# Antibody Fv designs against a DUF190 domain-containing protein

The target is a DUF190 domain-containing protein from an Alphaproteobacteria bacterium.

Target sequence: MQIPGEATRLRIHIGANDTFEREPLVDAIIARARAAGLAGATAWRGITGFGAASHIHRVELVLSHDLPVVIELIDDADRIEAFLPVVQQMIGTGLVTRDTVTVLRYGAITEEKREEE

Starting Fv, numbered sequentially along each chain: VH: QVQLVQSGAEVKKPGSSVKVSCKASGGTNEDYAFGWVRQAPGQGLEWVGSVHFKFGDTNYARKFQGRVTITADKSSNIAYMELTSLRFEDTAVYYCARLPPGGFGELPPRGEKPEEVWGQGTTVTVSS VL: QSALTQPPSASGSPGQSVTISCTGTYNDDGRVRLVSWYQQHAGKVPKLMIFEVSNRPSGVPDRFSGSKSGNTASLTVSGLQAEDEADYYCSSISFSENKLVFGGGTKLTVL

This is the structural model for those sequences.
Amino acid sequence: MQIPGEATRLRIHIGANDTFEREPLVDAIIARARAAGLAGATAWRGITGFGAASHIHRVELVLSHDLPVVIELIDDADRIEAFLPVVQQMIGTGLVTRDTVTVLRYGAITEEKREEE
Amino acid sequence: QVQLVQSGAEVKKPGSSVKVSCKASGGTNEDYAFGWVRQAPGQGLEWVGSVHFKFGDTNYARKFQGRVTITADKSSNIAYMELTSLRFEDTAVYYCARLPPGGFGELPPRGEKPEEVWGQGTTVTVSS
Amino acid sequence: QSALTQPPSASGSPGQSVTISCTGTYNDDGRVRLVSWYQQHAGKVPKLMIFEVSNRPSGVPDRFSGSKSGNTASLTVSGLQAEDEADYYCSSISFSENKLVFGGGTKLTVL
């Protein structure tokens, strides 16, 4: 990923109690994003709100009685697009949005070899 | 270094099924998806589908949906591809492989070069 | 009919350069993504030559290069040698084909 540079931001809106194969859907998506080598993922929980159905690929948002959760992924466009089918197989309903952002800084503090195991 | 060793050649009749195995050895497969690619005689490569060893997630090419099942046995490090309702056109060499990119988790971690590994291929012949 | 179109053949003389194209067709509005190139000699398993459009794995000579412009990826083999005679396949990620697709292949002949 080029810094500074253009990147793609993916936002996945799901219910806090949504699941995939008997685990929390939030955790399932983040685990697969990490395994896919995405630059990072952040999830947060809305305080209040309601949704309208909006589709990139005909995914409908269904709000539970719990507050919504948003998962945000930012990476190069090709990597985000390669990950989209993973998300679409896991969500039954939900809002997924994509837009372009400019990454001004991405720290290089990660040292993959700092531990010997 | 991972090695992929496949089961032996098979001769099948139309309408039957075949199950090909692919044993992975010499490394860890936990974070990889393993794909199946076939090649009919004199023809090009064709993707069949994949399975992720860690998550069990599968992807099947649209052409094979409904006829193919791909599984992984994590305890034995063996992946399987079963193709049912065999046709003459299914005659091919079937490869298991670890391929970049595609499928679940097939992208390498950022900053790593992809490791490409192919099995030796399993010839499946469909004849009456 | 392949989702990725390659010319069926290409040829060049030793020392020349040859470019093989890989163009998206009906999937994903013709987009090609994270294109890889594979070399296959007769009777052998394929070998990865280029990944992520333009990167070479270790052990692949730098006379193999990849690029992309719009919906077309290209493999260029410069300084052709006899051992470059093989079939070449591109691959791309496709949503509509449920992840991975291959091109139809290009037979490269060294004259």

All structures and outcomes here come from computation, not from measurement.

## CDR-H3, CDR-H2 and the target's helices

Step 1 changes VH leucine 107 to tyrosine, VH arginine 110 to asparagine and VL arginine 33 to tyrosine. The predicted interaction loses much strength against the parent sequence, here the starting design, and no reliable pose emerges. Leu107 rests against target Arg79 and Ala82, Arg110 forms salt bridges with target Asp75 and Asp76, and VL Arg33 pairs with target Glu81. Neutral replacements cannot preserve those bridges, which may contribute.

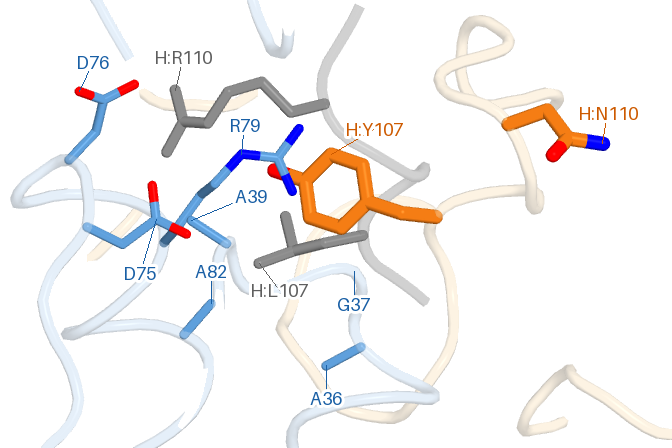
VH leucine 107 to tyrosine and arginine 110 to asparagine near target Asp75, Asp76, Arg79 and Ala82, with old side chains gray, new ones orange and target residues blue. Each close-up shows one of several predicted models, with close polar atoms joined by dashes; the text goes by what most predictions agree on, which may be fewer bonds.

Step 2 changes VH phenylalanine 55 to histidine. Computationally, this binder compares very unfavorably with the parent sequence and has no dependable placement. Phe55, in CDR-H2, covers target Ala31, Arg32 and Ala35. This helical patch probably needs a more hydrophobic ring than histidine offers.

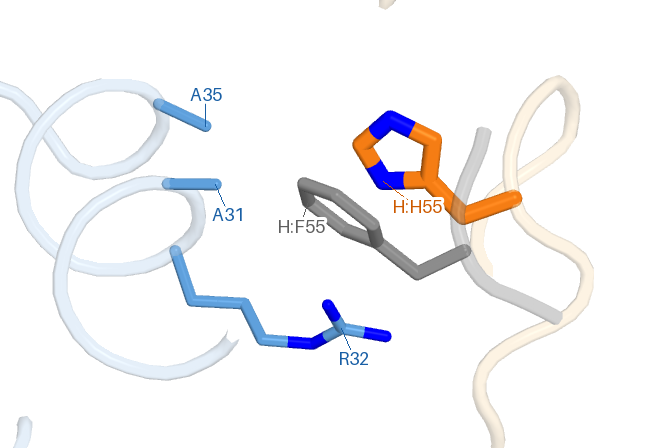
VH phenylalanine 55 to histidine beside target Ala31, Arg32 and Ala35.

Step 3 changes VH phenylalanine 55 to glycine, VH phenylalanine 104 to leucine and VL glutamate 52 to leucine. If these changes were made, binding would probably be severely compromised. The Fv no longer settles clearly on the target. It gives up the ring at 55 and Glu52's salt bridge with target Arg79, both plausible costs, while Phe104 only grazes target Val86 in the parent sequence.

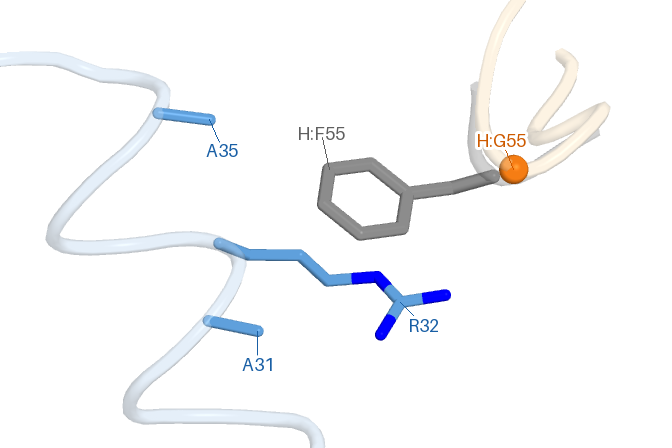
VH phenylalanine 55 to glycine, overlaid on the parent pose near target Ala31, Arg32 and Ala35.

Step 4 changes VH glycine 103 to tyrosine, VH phenylalanine 104 to arginine and VL leucine 34 to alanine. Against the parent sequence, the variant loses heavily on predicted affinity, and its pose is uncertain. Gly103 has no steady contact and Phe104 only a faint one, whereas Leu34 leans on target Asp78. Reduced packing or a distorted CDR-H3 could be responsible.

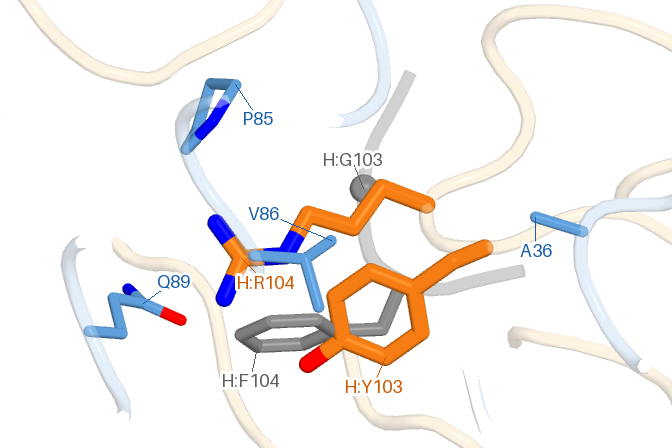
VH glycine 103 to tyrosine and phenylalanine 104 to arginine, overlaid on the parent pose near target Pro85, Val86 and Gln89.

## The acidic patch and nearby loops

Step 5 changes VH glycine 105 to phenylalanine, VH arginine 110 to glycine and VL lysine 99 to glutamate. The modelled interaction is far weaker than that of the parent sequence, with no trustworthy pose. Gly105 brushes target Ala35 and Ala36, where a ring may not fit, and Arg110's bridges to the target aspartates are removed. Lys99 has no stable contact to lose.

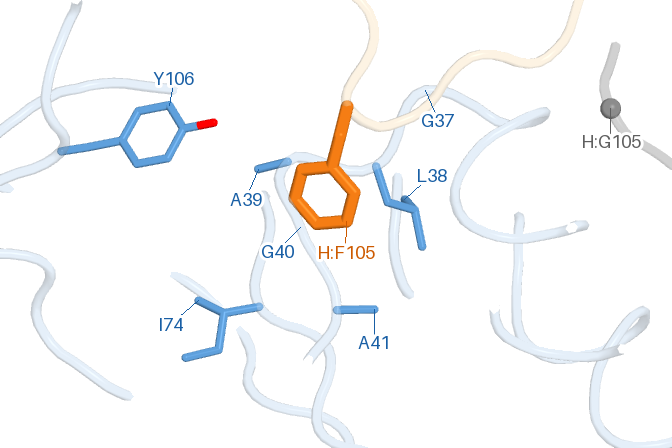
VH glycine 105 to phenylalanine, overlaid on the parent pose near target Gly37, Leu38 and Ala39.

Step 6 changes VH aspartate 57 to leucine, VH arginine 110 to lysine and VL arginine 33 to serine. In the calculation, this binder fares far worse than the parent sequence and finds no clear position. Lysine keeps the charge at 110, but the bridges from Asp57 to target Arg32 and from VL Arg33 to target Glu81 become impossible. Lysine itself therefore cannot be judged.

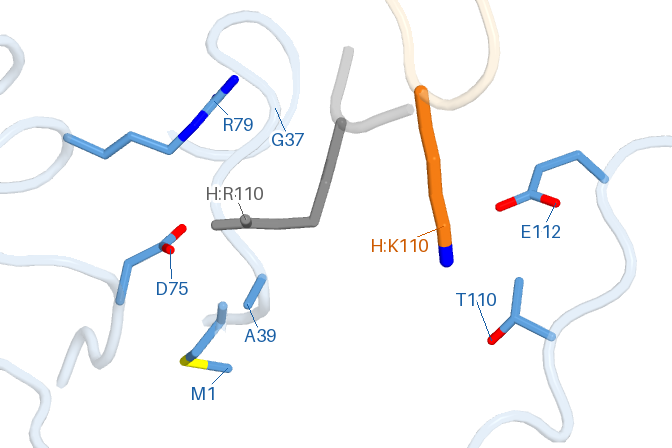
VH arginine 110 to lysine, overlaid on the parent pose near target Ala39, Asp75 and Arg79.

Step 7 changes VH phenylalanine 55 to tryptophan, VH proline 108 to tyrosine and VL arginine 33 to histidine. With these changes, binding would probably be improved, and the variant becomes the parent sequence.

Trp55 covers the same patch as phenylalanine with a larger ring. Where Pro108 only skims target Ala36 and Arg79, Tyr108 makes a backbone hydrogen bond to Arg79, perhaps helped by the amide hydrogen that proline lacks. VL His33 trades the Glu81 bridge for packing and a hydrogen bond with target Asp78.

Elsewhere, VL Lys68 bridges to target Asp78, VH Pro101 meets target Ala35 and VH Arg110 lies against target Arg79, while VL Phe95 leaves target Pro85. No single change can take the credit.

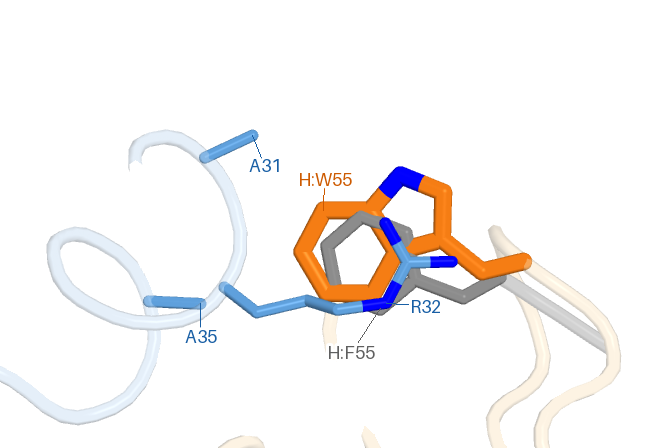
VH phenylalanine 55 to tryptophan beside target Ala31, Arg32 and Ala35.

## Along CDR-H3

Step 8 changes VH glycine 111 to valine. Against the parent sequence, the variant loses badly on computed affinity and has no reliable pose. Gly111 makes no steady contact, so contacts do not explain this. The loop may need glycine's backbone freedom next to Arg110.

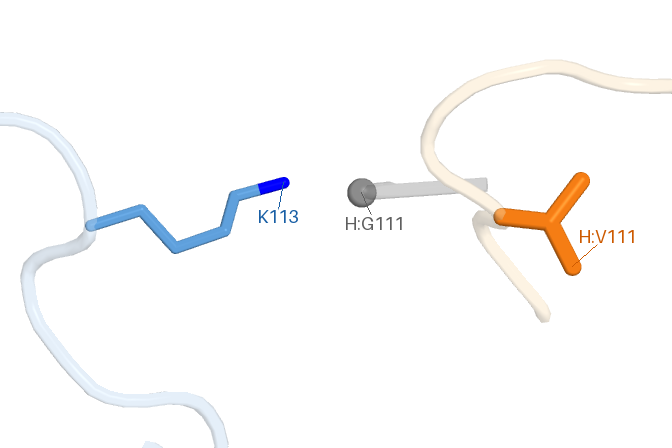
VH glycine 111 to valine, overlaid on the parent pose near target Lys113.

Step 9 changes VH proline 101 to glycine. The predicted interaction gains strength over the parent sequence, and the change is kept. Packing against target Ala35 fades to a light touch, and VH Arg110 stops lying against target Arg79. These losses do not explain a gain, but a more flexible loop may seat better.

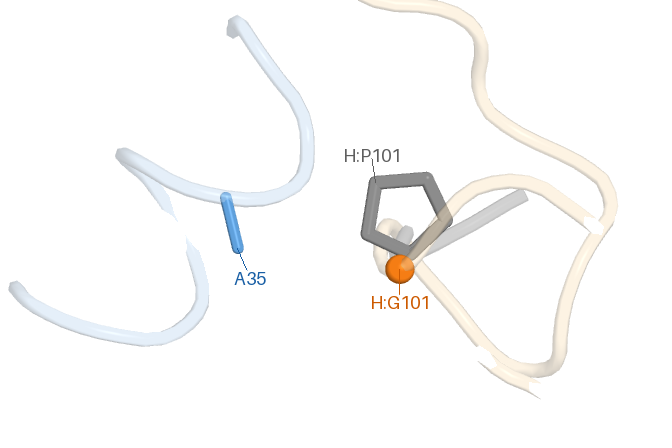
VH proline 101 to glycine beside target Ala35.

Step 10 changes VH asparagine 29 to phenylalanine, VH tyrosine 108 to valine and VH glutamate 112 to valine. Computationally, the binder compares very poorly with the parent sequence, and its placement is unresolved. Neither Asn29 nor Glu112 holds the target steadily, and Tyr108 bonds to target Arg79 through its backbone, so the contacts offer no clear cause.

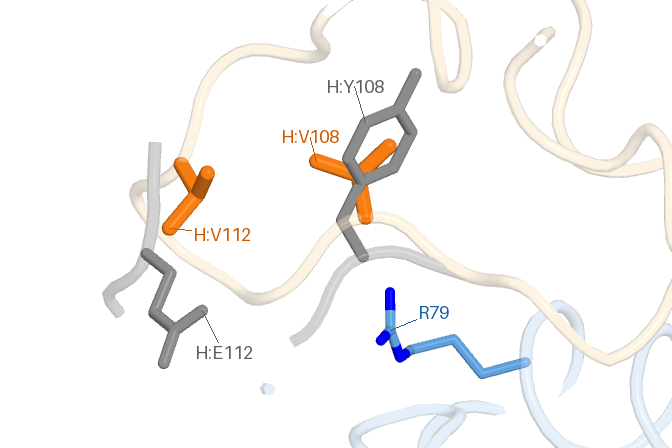
VH tyrosine 108 to valine and glutamate 112 to valine near target Arg79.

Step 11 changes VH glutamate 106 to phenylalanine, VH tyrosine 108 to valine and VL serine 96 to alanine. These changes would probably improve binding, and all enter the parent sequence.

Val108 retains the backbone bond to target Arg79, suggesting that step 10 suffers mainly from its other changes. Phe106 gives up glutamate's contact with target Ala82, and VL position 96 has no steady contact before or after. VH Pro109 now rests on target Ala36, and VL Lys68 loses its bridge. The source of the gain is unclear.

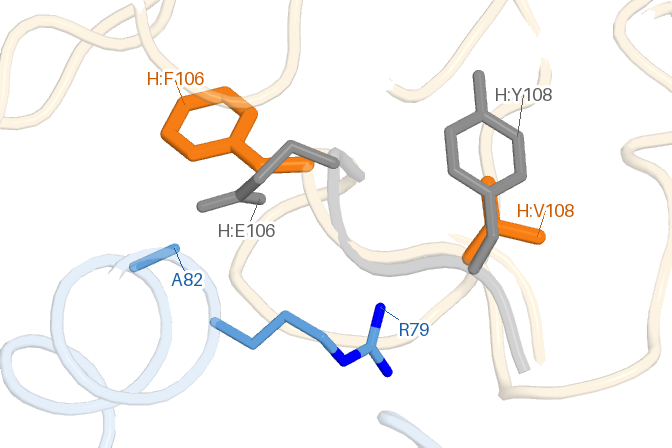
VH tyrosine 108 to valine and glutamate 106 to phenylalanine near target Arg79 and Ala82.

## Around target Arg32 and the Asp78–Gln89 helix

Step 12 changes VH aspartate 57 to proline, VH leucine 107 to isoleucine and VL asparagine 98 to leucine. Against the parent sequence, the variant loses greatly on predicted affinity, with no dependable pose. Leu107 sits among target Ala36, Arg79, Ala82 and Phe83, where isoleucine's different branching may fit poorly. Asp57's bridge to target Arg32 also goes, and Asn98's contact with target Pro85 may be disturbed.

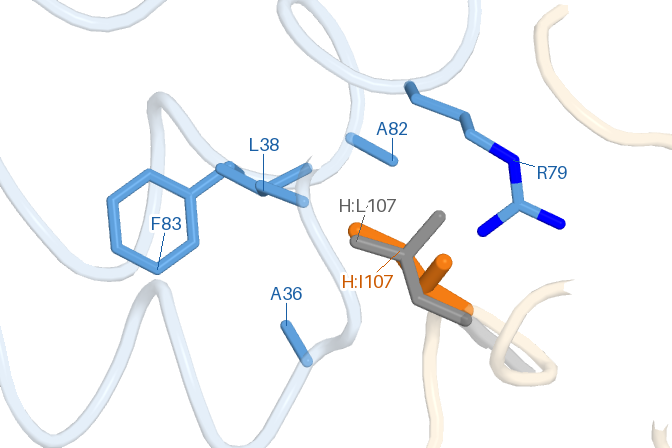
VH leucine 107 to isoleucine among target Ala36, Arg79, Ala82 and Phe83.

Step 13 changes VH aspartate 57 to phenylalanine, VH threonine 58 to isoleucine and VL glutamate 52 to methionine. The modelled interaction loses much strength against the parent sequence, and the pose shifts. Phe57 merely grazes target Arg32, Ile58 lacks threonine's backbone hydrogen bond to target Gln89, and Met52 rests on target Asp78 instead of bridging to Arg79.

VL gains contacts with target Glu81, Ala82 and Leu84, but VH Trp55 loses target Ala31 and VH Phe104 loses target Val86 and Gln89. The salt bridges may help hold the Fv in register.

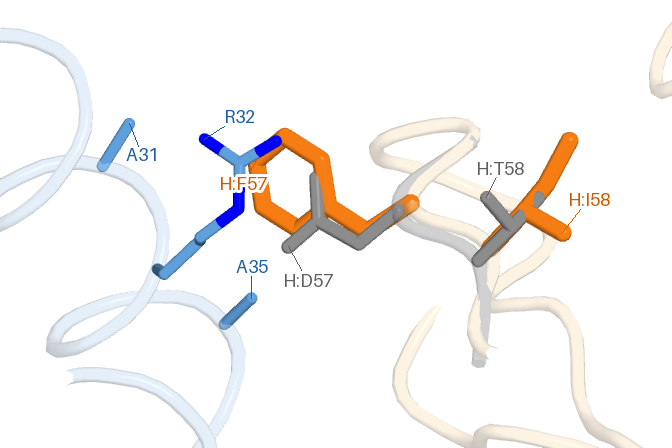
VH aspartate 57 to phenylalanine and threonine 58 to isoleucine near target Ala31, Arg32 and Ala35, with the old binder overlaid on the new pose.

Step 14 changes VH glycine 102 to aspartate, VH phenylalanine 104 to isoleucine and VH leucine 107 to histidine. The binder is computed to fare far worse than the parent sequence and takes no clear position. Gly102 skims target Ala35 and Ala36, and Phe104 by now spans target Pro85, Val86 and Gln89. Polar groups at 102 and 107 probably suit their largely nonpolar surroundings poorly.

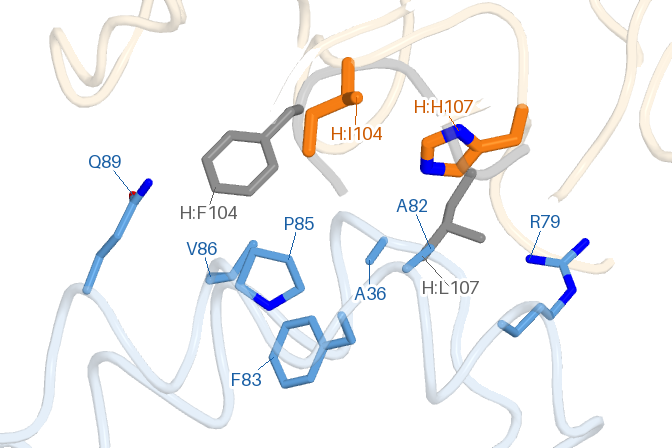
VH leucine 107 to histidine and phenylalanine 104 to isoleucine near target Ala82, Phe83, Pro85 and Val86.

Step 15 changes VH phenylalanine 104 to isoleucine, VL glutamate 52 to tryptophan and VL asparagine 98 to tryptophan. Binding would probably be badly compromised, and the pose is uncertain. Isoleucine may cover less helix than Phe104, Trp52 cannot form the bridge to target Arg79, and Trp98 may crowd target Pro85.

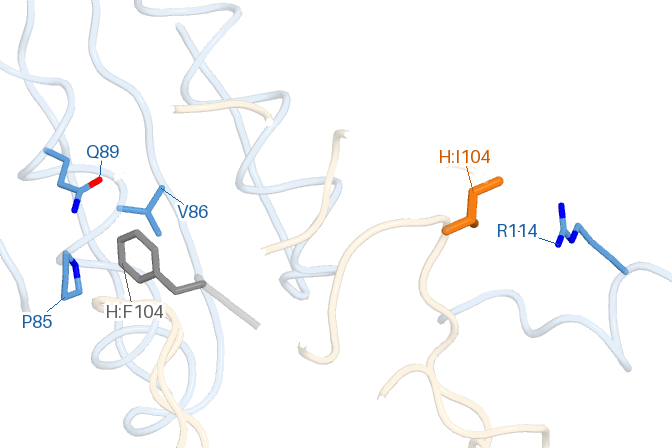
VH phenylalanine 104 to isoleucine, overlaid on the parent pose near target Pro85, Val86 and Gln89.

Step 16 changes VH valine 108 to aspartate. Against the parent sequence, the variant loses heavily on predicted affinity, without a reliable pose. Aspartate could in principle keep the backbone bond to target Arg79, so that contact does not explain the loss. Proline, tyrosine and valine are all tolerated here, suggesting that the negative charge is unwelcome.

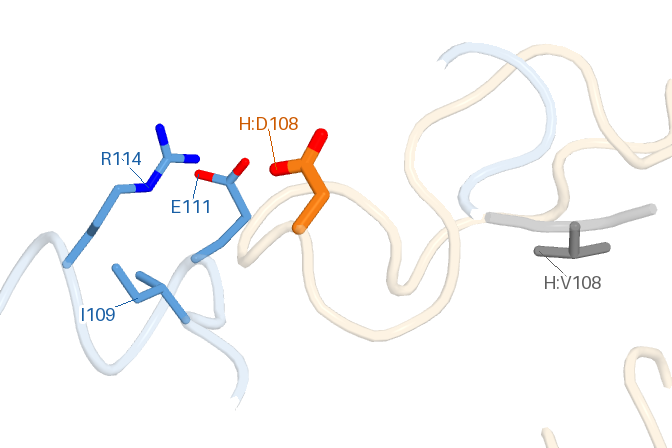
VH valine 108 to aspartate, overlaid on the parent pose near target Ile109, Glu111 and Arg114.

## The whole interface

The best design comes from step 11. It carries VH Trp55, Gly101, Phe106 and Val108, with VL His33 and Ala96. It is predicted to bind far better than the starting design, and its interface is modelled with confidence.

Final sequence: VH: QVQLVQSGAEVKKPGSSVKVSCKASGGTNEDYAFGWVRQAPGQGLEWVGSVHFKWGDTNYARKFQGRVTITADKSSNIAYMELTSLRFEDTAVYYCARLPGGGFGFLVPRGEKPEEVWGQGTTVTVSS VL: QSALTQPPSASGSPGQSVTISCTGTYNDDGRVHLVSWYQQHAGKVPKLMIFEVSNRPSGVPDRFSGSKSGNTASLTVSGLQAEDEADYYCSSISFAENKLVFGGGTKLTVL

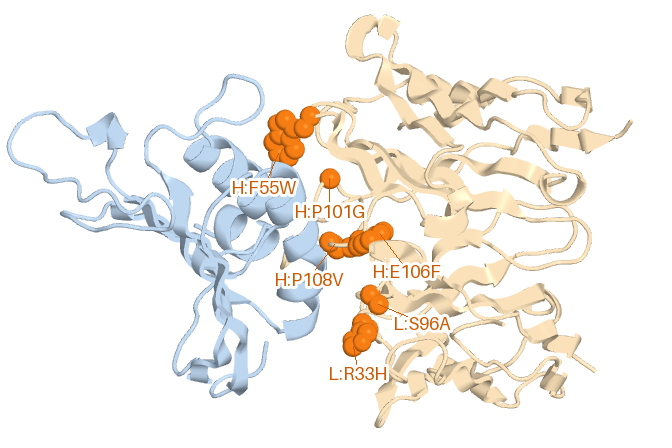
The final complex, with the target pale blue, the binder pale orange and side chains that differ from the start as orange spheres.

The predictions favor hydrophobic cover of the target's helices: a large aromatic at VH 55 over Ala31, Arg32 and Ala35, leucine at VH 107 between Ala36 and Phe83, and phenylalanine at VH 104 over Pro85, Val86 and Gln89. VL His33, Leu34, Phe95 and Asn98 line the target from Asp78 to Pro85.

They also favor keeping complementary charges: VH Asp57 against target Arg32, VL Glu52 against target Arg79, and VH Arg110 against target Asp75 and Asp76. Backbone hydrogen bonds join VH 58 to target Gln89 and VH 108 to target Arg79. Most of these positions are varied only in combination, so their individual importance is inferred.

Single changes give the clearest guidance. The predictions favor glycine at VH 101 and 111 and an uncharged residue at VH 108, and they argue against histidine at VH 55, aspartate at VH 108 and valine at VH 111.